The starting design is a 124-residue nanobody (VHH) against a bacterial DNA-binding transcriptional regulator of the PadR family, and it does not settle into any reliable position on that target. Every structure and outcome here is a computational prediction, and nothing has been measured in an assay.

Target sequence: MDKLFQSLLTELRRGSLTLAVLSQLWDQKYGYSLVQSLDQLGISIEQNTLYPLLRRLEKQGLVTSTWDTSENRPRKYYQLSQYGQEVYHQLKKEWIDQTEKLNKVLNKGDVEDEFS

Starting nanobody: EVQLLESGGGEVQPGGSLRLSCAASGFTISDAFMSWYRQAPGKQREWVSYINDEGVTLYAESVKGRFTISRDNAKNTLYLQMSSLRAEDTAVYYCAKAPGEDPGDEDNEKEAVWGQGTLVTVKP

The two are predicted to dock like this:
Amino acid sequence: MDKLFQSLLTELRRGSLTLAVLSQLWDQKYGYSLVQSLDQLGISIEQNTLYPLLRRLEKQGLVTSTWDTSENRPRKYYQLSQYGQEVYHQLKKEWIDQTEKLNKVLNKGDVEDEFS
Amino acid sequence: EVQLLESGGGEVQPGGSLRLSCAASGFTISDAFMSWYRQAPGKQREWVSYINDEGVTLYAESVKGRFTISRDNAKNTLYLQMSSLRAEDTAVYYCAKAPGEDPGDEDNEKEAVWGQGTLVTVKP
């Protein structure tokens, strides 16, 4: 029971995590700064989840990366590619549309329970 | 069970060369984010060099052109080839395995696995 719920919760969160990561990469960010940005928005992600995601997004051409070795603090910065910006806008529109539809379904049930 | 064992330190004259080794166990070194750091007496530990799972290598400006990081995947061992050594290179050298790609990031340093270090002394 608890294991099934945690598995379903992970599935529920997975799609939104990709969109959340992309939303933060309009400006350059390195791994730790990206974790901090998401955490400040209430979205916790561990580095061992974040880096495989960033690698996949880079392989898909949605983000690019650049090393900065200034001041002996080498950091790998990630940023949306031009293609990634276009895809993000489309994904955001789809998410909003699907969320509005899902909320109508969920709220219809709530309204019926409330009045019954 | 992740362990790192450095060796190869010693005394050397200015302009000399040394190769440091870091034997790794408990993980596959070719899949990891690996660094060398050094700490001179009375100074803060500083990052020296980095190699990641893709084979990307990076160097601190103070050692660029003189030091080379490499690994032998069959021996699961990280190396630092040091040449043209100077008195300011005198330090305890540490190898480190980080959880992320950002070797200079404070959180990655806090969560890194460190070896015990090997002393390099360059005589004045």

Residues are numbered sequentially along each chain, not by an antibody scheme. Each variant is made from, and compared with, the best design so far, called the parent sequence. Substitutions are always in the binder.

Asn52Arg, in CDR2, is predicted to be detrimental to binding relative to the starting design. A small neutral amide becomes a long, positively charged side chain. Neither version has a dependable placement, so contacts cannot explain the result, and Asn52 stays.

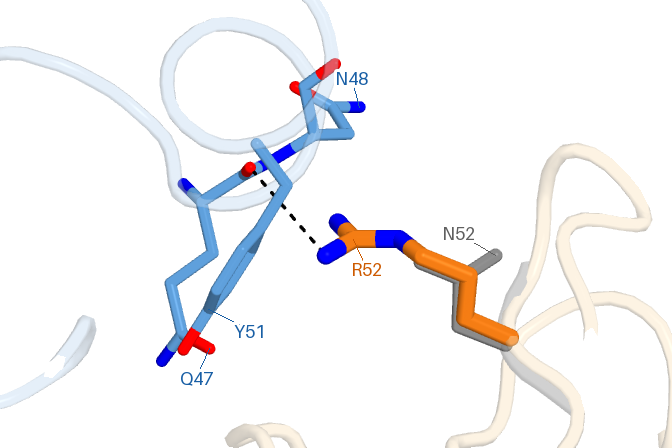
Asn52Arg near target Gln47, Asn48 and Tyr51, with the old binder laid onto the new pose, the old side chain gray, the new one orange and target residues blue. Throughout, dashed lines are the polar contacts of just the one model drawn; the description keeps to bonds found in a majority of the models.

Bottom line on Asp107Met, in CDR3: improved predicted binding. The nanobody now takes up a defined position, with Met107 against target Tyr32, Val35 and Gln47. The gain could come from that packing or from removing one charge from a very acidic loop. This variant becomes the parent sequence.

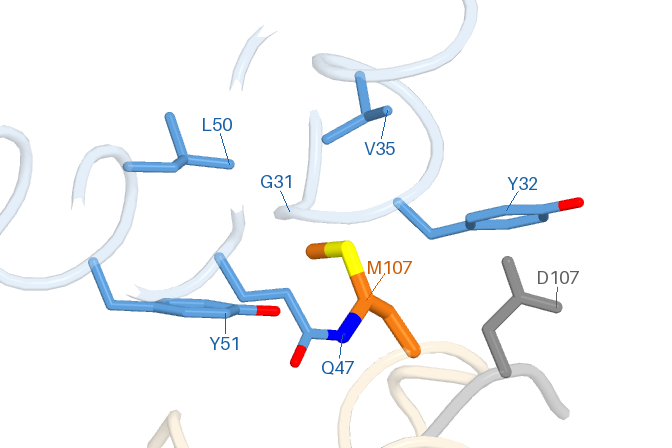
Asp107Met with target Tyr32, Val35, Gln47 and their neighbours.

The Asn108Asp variant is expected to leave the binder far less able to bind the target. In CDR3, Asn108 lies against target Tyr51 and hydrogen bonds to it, whereas with aspartate the complex can no longer be placed reliably. The two side chains have nearly the same shape, which suggests that the lost hydrogen bond donor or the added negative charge is responsible. Asn108 is kept.

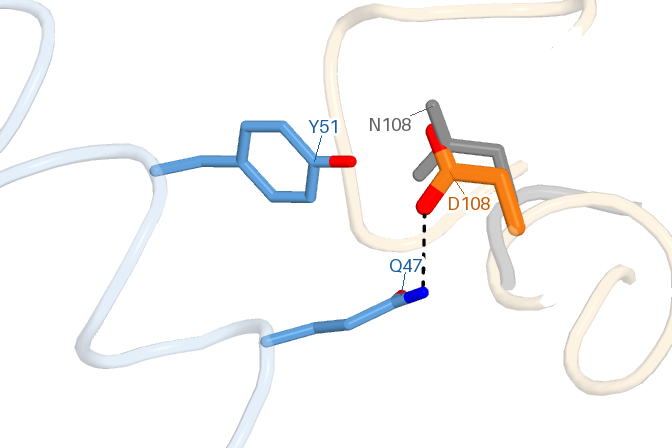
Asn108Asp beside target Gln47 and Tyr51.

With Glu111Leu, late in CDR3, the modelled hold on the target is essentially unchanged. Glutamate only grazes target Gln47, while leucine rests against it. The binder's Ala60 and Glu61 also pick up target Asn72, as its Arg45 and Trp47 let go of target Arg73. These changes may cancel out, and the substitution is not carried forward.

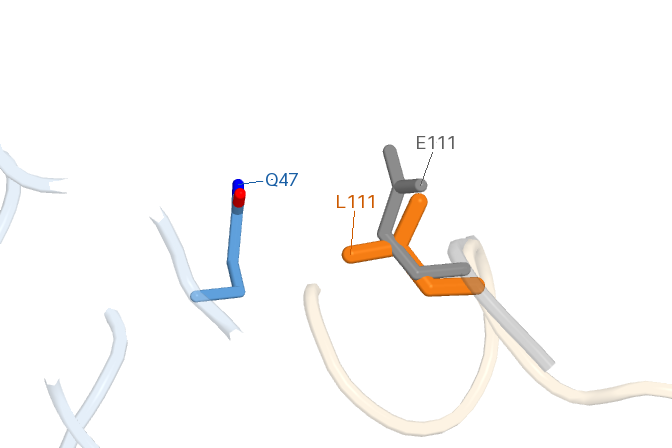
Glu111Leu next to target Gln47.

In the presence of Glu106Pro, Met107Asp and Glu111Asn, all in CDR3, computed binding appears unaffected. Proline still meets target Tyr32 but gives up glutamate's hydrogen bond to target Tyr30 and salt bridge to target Arg75. Asp107 retains only target Tyr32 among methionine's partners, and Asn111 makes no lasting contact. Methionine is thus dispensable in this combination, perhaps because two other acidic residues leave as aspartate returns. The parent sequence stays as it is.

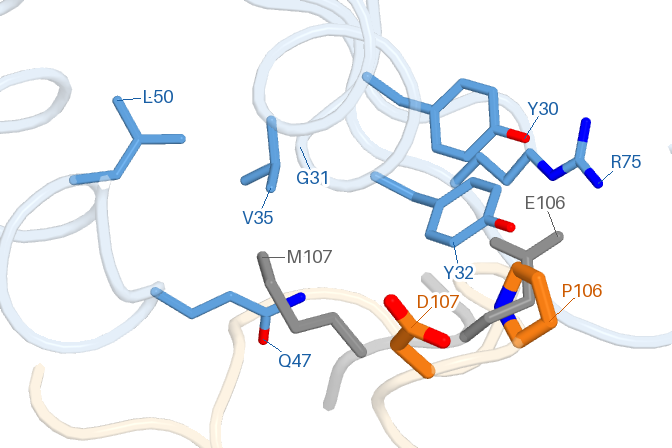
Met107Asp and Glu106Pro with target residues including Tyr30, Tyr32, Gln47 and Arg75.

Glu106Ser is predicted to be neutral for binding relative to the parent sequence. The short serine loses all of glutamate's contacts with target Tyr30, Tyr32 and Arg75. Meanwhile the binder's Glu54 reaches target Arg55, and its Glu101 engages target Tyr51 and Tyr78, which may compensate. Glu106 remains, although its salt bridge looks expendable.

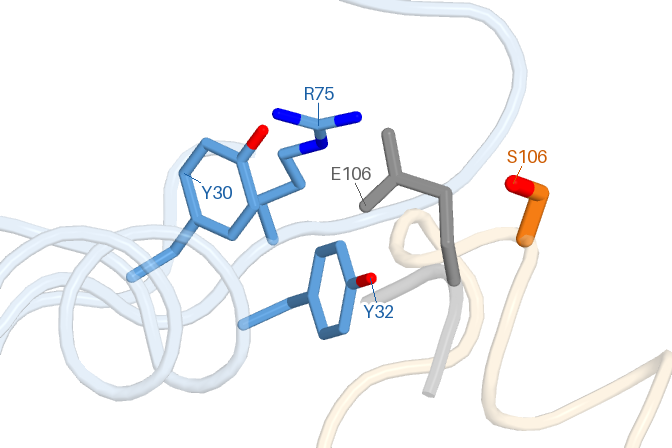
Glu106Ser alongside target Tyr30, Tyr32 and Arg75.

Bottom line on Asp102Ile, in CDR3: poorer predicted binding. Aspartate sits against target Trp67, Arg75 and Lys76 and hydrogen bonds to the backbone of that lysine. Isoleucine touches target Tyr51, Trp67 and Lys76, but its side chain cannot make the hydrogen bond. A hydrocarbon probably suits this basic stretch of strand less well than a carboxylate does, and the variant is dropped.

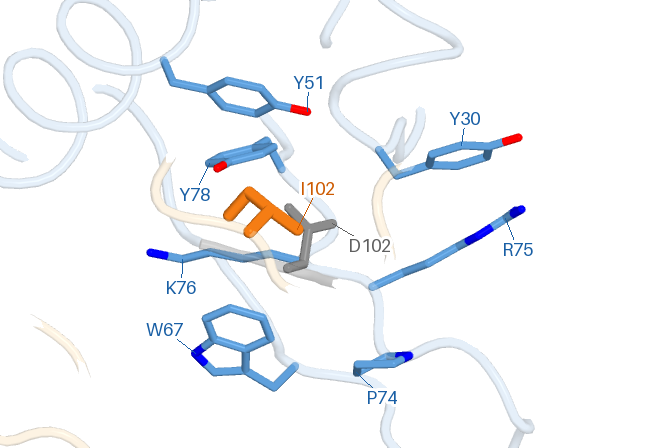
Asp102Ile among target residues including Tyr51, Trp67, Arg75 and Lys76.

The Asp102Thr variant is expected to leave the binder less able to bind. Threonine stays against target Arg75 and Lys76 but loses the contact with target Trp67 and the backbone hydrogen bond. As with isoleucine, the binder's Arg45 and Trp47 also part from target Arg73. Being small and polar seems insufficient here, which points toward the charge. Asp102 stays.

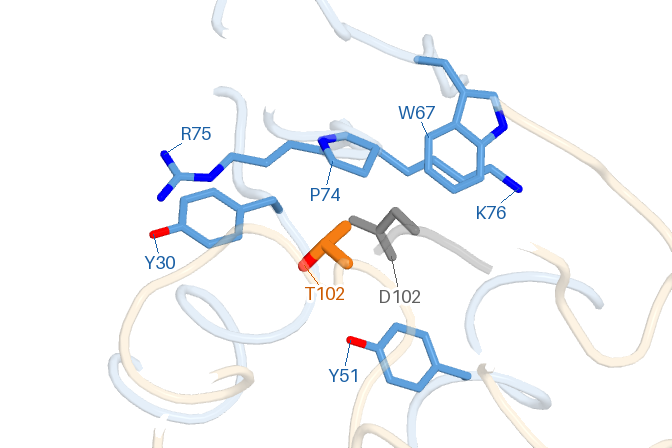
Asp102Thr with target Trp67, Arg75, Lys76 and nearby residues.

With Gly100Phe, in CDR3, the predicted hold on the target tightens. Glycine hardly reaches target Tyr51, whereas the phenyl ring lies against target Gln47, Asn48 and Tyr51, plausibly covering helical surface that was left open. The binder's Trp47, Glu54 and Val56 also gain contacts with target Thr69, Arg55 and Trp67 respectively, while some with target Arg73 and Pro74 disappear. Phe100 joins Met107 in the parent sequence.

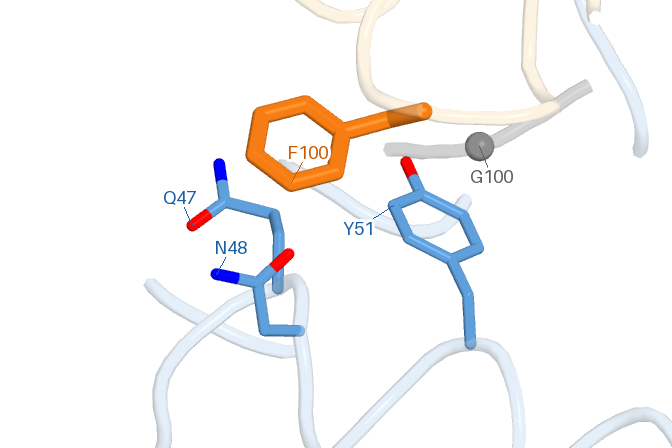
Gly100Phe beside target Gln47, Asn48 and Tyr51.

In the presence of Tyr50Val, in CDR2, modelled binding appears greatly diminished. Tyrosine leans on target Trp67, while valine has no steady partner, and the binder's Val56 loses that tryptophan too. The likely reason is reach, since a short branched side chain cannot span the distance an aromatic ring does. Tyr50 is retained.

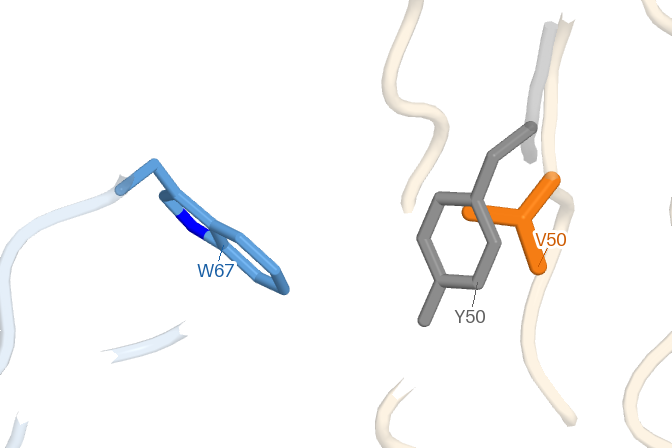
Tyr50Val next to target Trp67.

Asp102Glu is expected to be neutral for binding relative to the parent sequence. In this background aspartate contacts target Tyr51 and Arg75. Glutamate lies against target Tyr51, Lys76 and Tyr78 and hydrogen bonds to target Tyr78 and the backbone of target Gly31, but the binder's Tyr50 and Val56 come off target Trp67. The tolerance fits a preference for negative charge at position 102, though the extra hydrogen bonds bring no net gain and aspartate stays.

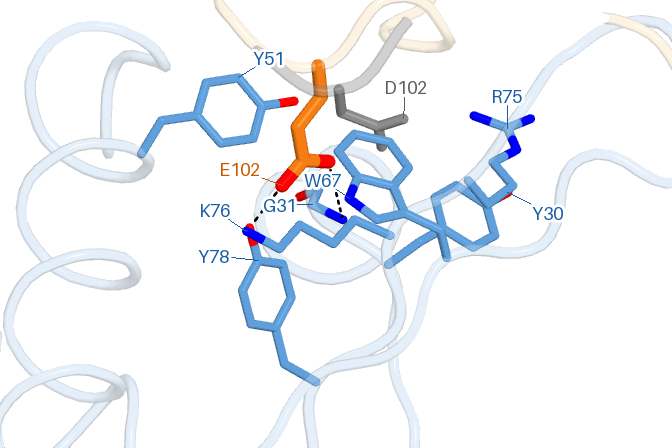
Asp102Glu among target residues including Gly31, Tyr51, Lys76 and Tyr78.

Bottom line on Tyr50Phe, Phe100Thr and Asp102Ile together: much poorer predicted binding. Phe50 preserves the contact with target Trp67. Thr100 keeps target Tyr51 but loses target Gln47 and Asn48, and Ile102 trades target Arg75 for target Trp67 and Lys76. Earlier variants make positions 100 and 102 reasonable suspects, but the three effects cannot be separated. None of these substitutions is kept.

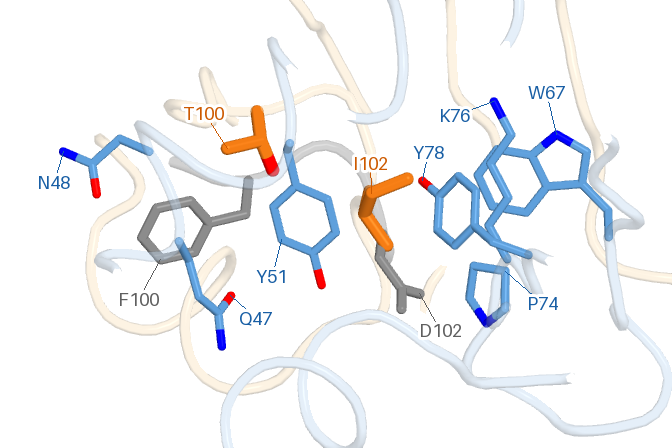
Asp102Ile and Phe100Thr with target residues including Gln47, Asn48, Tyr51, Trp67 and Lys76.

The Leu58Thr variant, in CDR2, is predicted to leave the binder far less able to bind. Leucine spans target Trp67 and Thr69, while threonine reaches only the tryptophan. The binder's Val56 also loses target Trp67, and its Gly104 loses a backbone hydrogen bond to target Arg75. A shorter, more polar side chain probably weakens the nonpolar cluster around the tryptophan, and Leu58 remains.

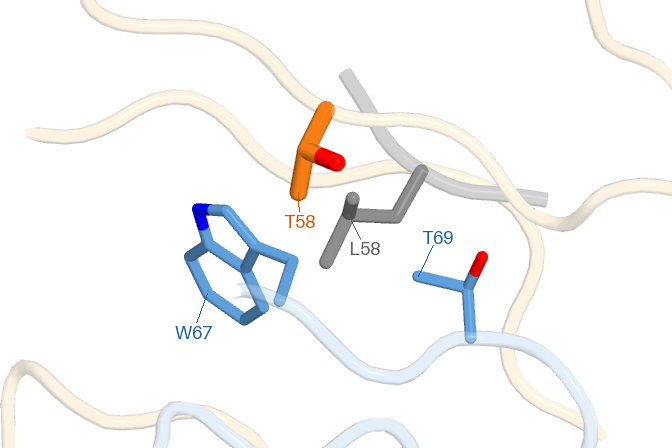
Leu58Thr alongside target Trp67 and Thr69.

With Glu101Leu, in CDR3, the computed hold on the target is about the same. Glutamate forms salt bridges with target Arg55 and Lys76 and a hydrogen bond to target Tyr78. Leucine loses these but maintains the packing against target Tyr51 and Arg55. The polar contacts may barely repay the cost of taking a carboxylate out of water. The parent sequence keeps Glu101.

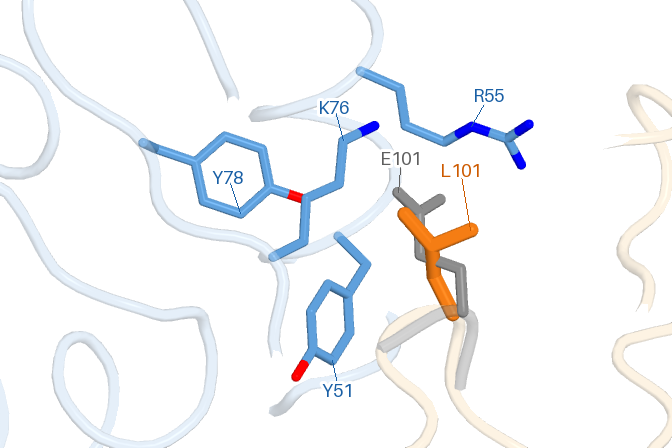
Glu101Leu with target Tyr51, Arg55, Lys76 and Tyr78.

In the presence of Glu54Asp in CDR2, plus Phe100Pro and Met107Asp in CDR3, predicted binding appears sharply diminished. In the parent sequence, Glu54 forms a salt bridge with target Arg55, Phe100 covers the helical patch, and Met107 by now only brushes target Tyr32 and Gln47. The variant has no trustworthy placement to compare. Replacing the ring with a backbone-restricting proline could contribute, but no single substitution can be blamed, and all are discarded.

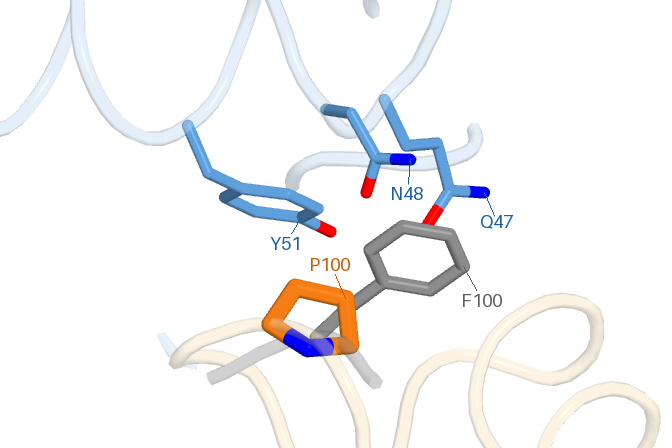
Phe100Pro near target Gln47, Asn48 and Tyr51.

Leu58Met is predicted to be detrimental to binding relative to the parent sequence. Methionine holds on to target Trp67 but exchanges target Thr69 for target Pro74, and the binder's Tyr50 and Val56 both lose the tryptophan. Taken with the threonine result, this suggests that leucine's particular shape matters along with its nonpolar character. Leu58 stays.

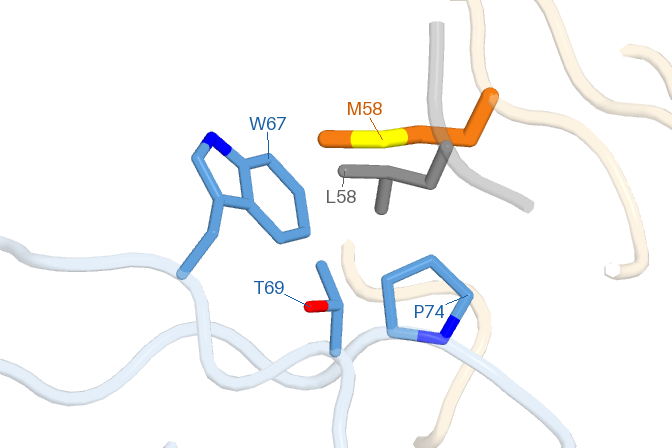
Leu58Met beside target Trp67, Thr69 and Pro74.

Bottom line on Ala98Leu, Pro99Lys and Met107Gly, all in CDR3: improved predicted binding. Position 98 has no lasting target contact before or after, Lys99 just grazes target Asn48 where proline had no steady partner, and Gly107 gives up methionine's faint contacts. The binder's Phe100 even loses target Asn48, and its Glu101 loses the salt bridge to target Lys76. The contacts do not explain the gain, although removing a proline and adding a glycine might let the loop settle more comfortably. All three substitutions enter the parent sequence.

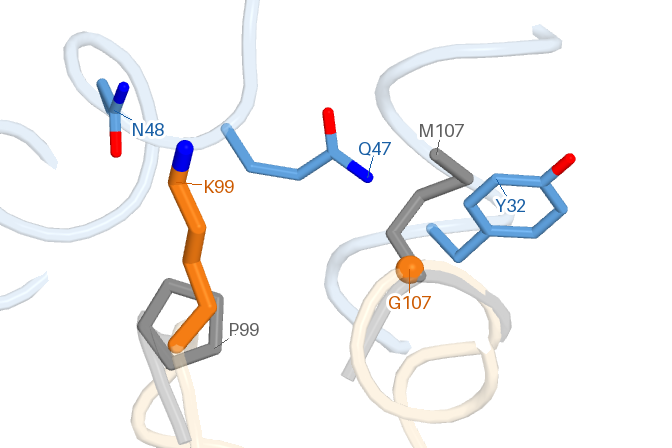
Met107Gly and Pro99Lys with target Tyr32, Gln47 and Asn48.

With Glu54Tyr in CDR2, plus Asp105Val and Glu106Asp in CDR3, the modelled hold on the target loosens. Tyr54 replaces the salt bridge to target Arg55 with a hydrogen bond. Val105 still touches target Tyr51 but loses aspartate's hydrogen bonds to target Gln47 and Tyr51. Asp106 makes a backbone hydrogen bond to target Gln47 in place of glutamate's contacts with target Tyr32, Arg73 and Arg75. Shedding several polar interactions at a basic surface may be the cause, though the individual shares are unknown. The variant is set aside.

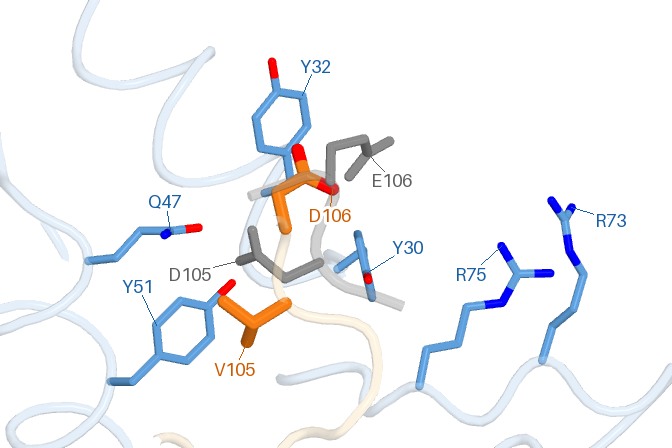
Asp105Val and Glu106Asp among target residues including Tyr32, Gln47, Tyr51, Arg73 and Arg75.

In the presence of Glu101Arg, computed binding appears greatly diminished. Glutamate lies against target Tyr51 and pairs with target Arg55, whereas arginine brings a positive charge close to target Arg55 and Lys76. The binder's Asp102 and Asp105 also stop packing against target Tyr51. Since leucine was tolerated here in an earlier parent sequence, repulsion is a likelier explanation than the missing salt bridge. Glu101 is kept.

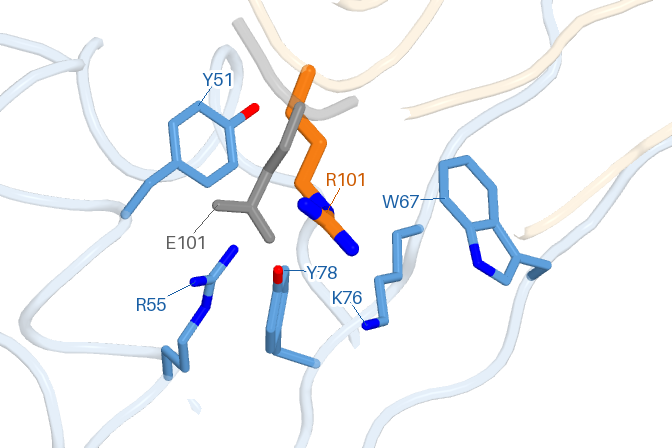
Glu101Arg with target Tyr51, Arg55, Trp67, Lys76 and Tyr78.

The best design overall is the one produced by Ala98Leu, Pro99Lys and Met107Gly. It differs from the start by Ala98Leu, Pro99Lys, Gly100Phe and Asp107Gly, all in CDR3. Its predicted binding is far better than that of the starting design, and its interface is modelled with moderate confidence.

Final nanobody: EVQLLESGGGEVQPGGSLRLSCAASGFTISDAFMSWYRQAPGKQREWVSYINDEGVTLYAESVKGRFTISRDNAKNTLYLQMSSLRAEDTAVYYCAKLKFEDPGDEGNEKEAVWGQGTLVTVKP

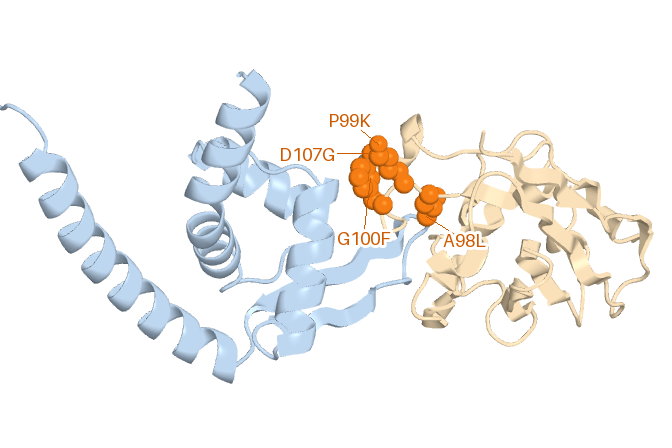
The whole final complex, with the target pale blue, the binder pale orange and the side chains that differ from the start as orange spheres.

Against this target, the predictions favor a binder that covers two aromatic residues, target Tyr51 on a helix and target Trp67 on a strand. At the tyrosine, they favor a large ring at binder position 100, where phenylalanine also reaches target Gln47. At the tryptophan, they favor the CDR2 cluster of Tyr50, Val56 and Leu58, with framework Trp47 against target Thr69 and Pro74. Keep the ring at position 50 and leucine at 58, since even methionine at the latter lowers predicted binding. The binder's Pro103 and Gly104 add packing and backbone hydrogen bonds along target residues 73 to 75, though neither is tested by substitution.

Around that core, the predictions favor acidic side chains facing the target's arginines. The clearest case is binder position 102, where aspartate or glutamate serves and isoleucine or threonine falls short. The binder's Asp53, Glu54 and Glu101 pair with target Arg55, its Glu106 with target Arg75 and its Glu109 with target Arg73, while its Asp105 hydrogen bonds to target Gln47 and Tyr51. Not every salt bridge is needed, as leucine at 101 and serine at 106 are each tolerated, and position 107 can do without a side chain in the final loop. The single substitutions with the largest predicted costs show what most needs avoiding: a positive charge at 101, aspartate in place of Asn108, and short side chains at 50 or 58.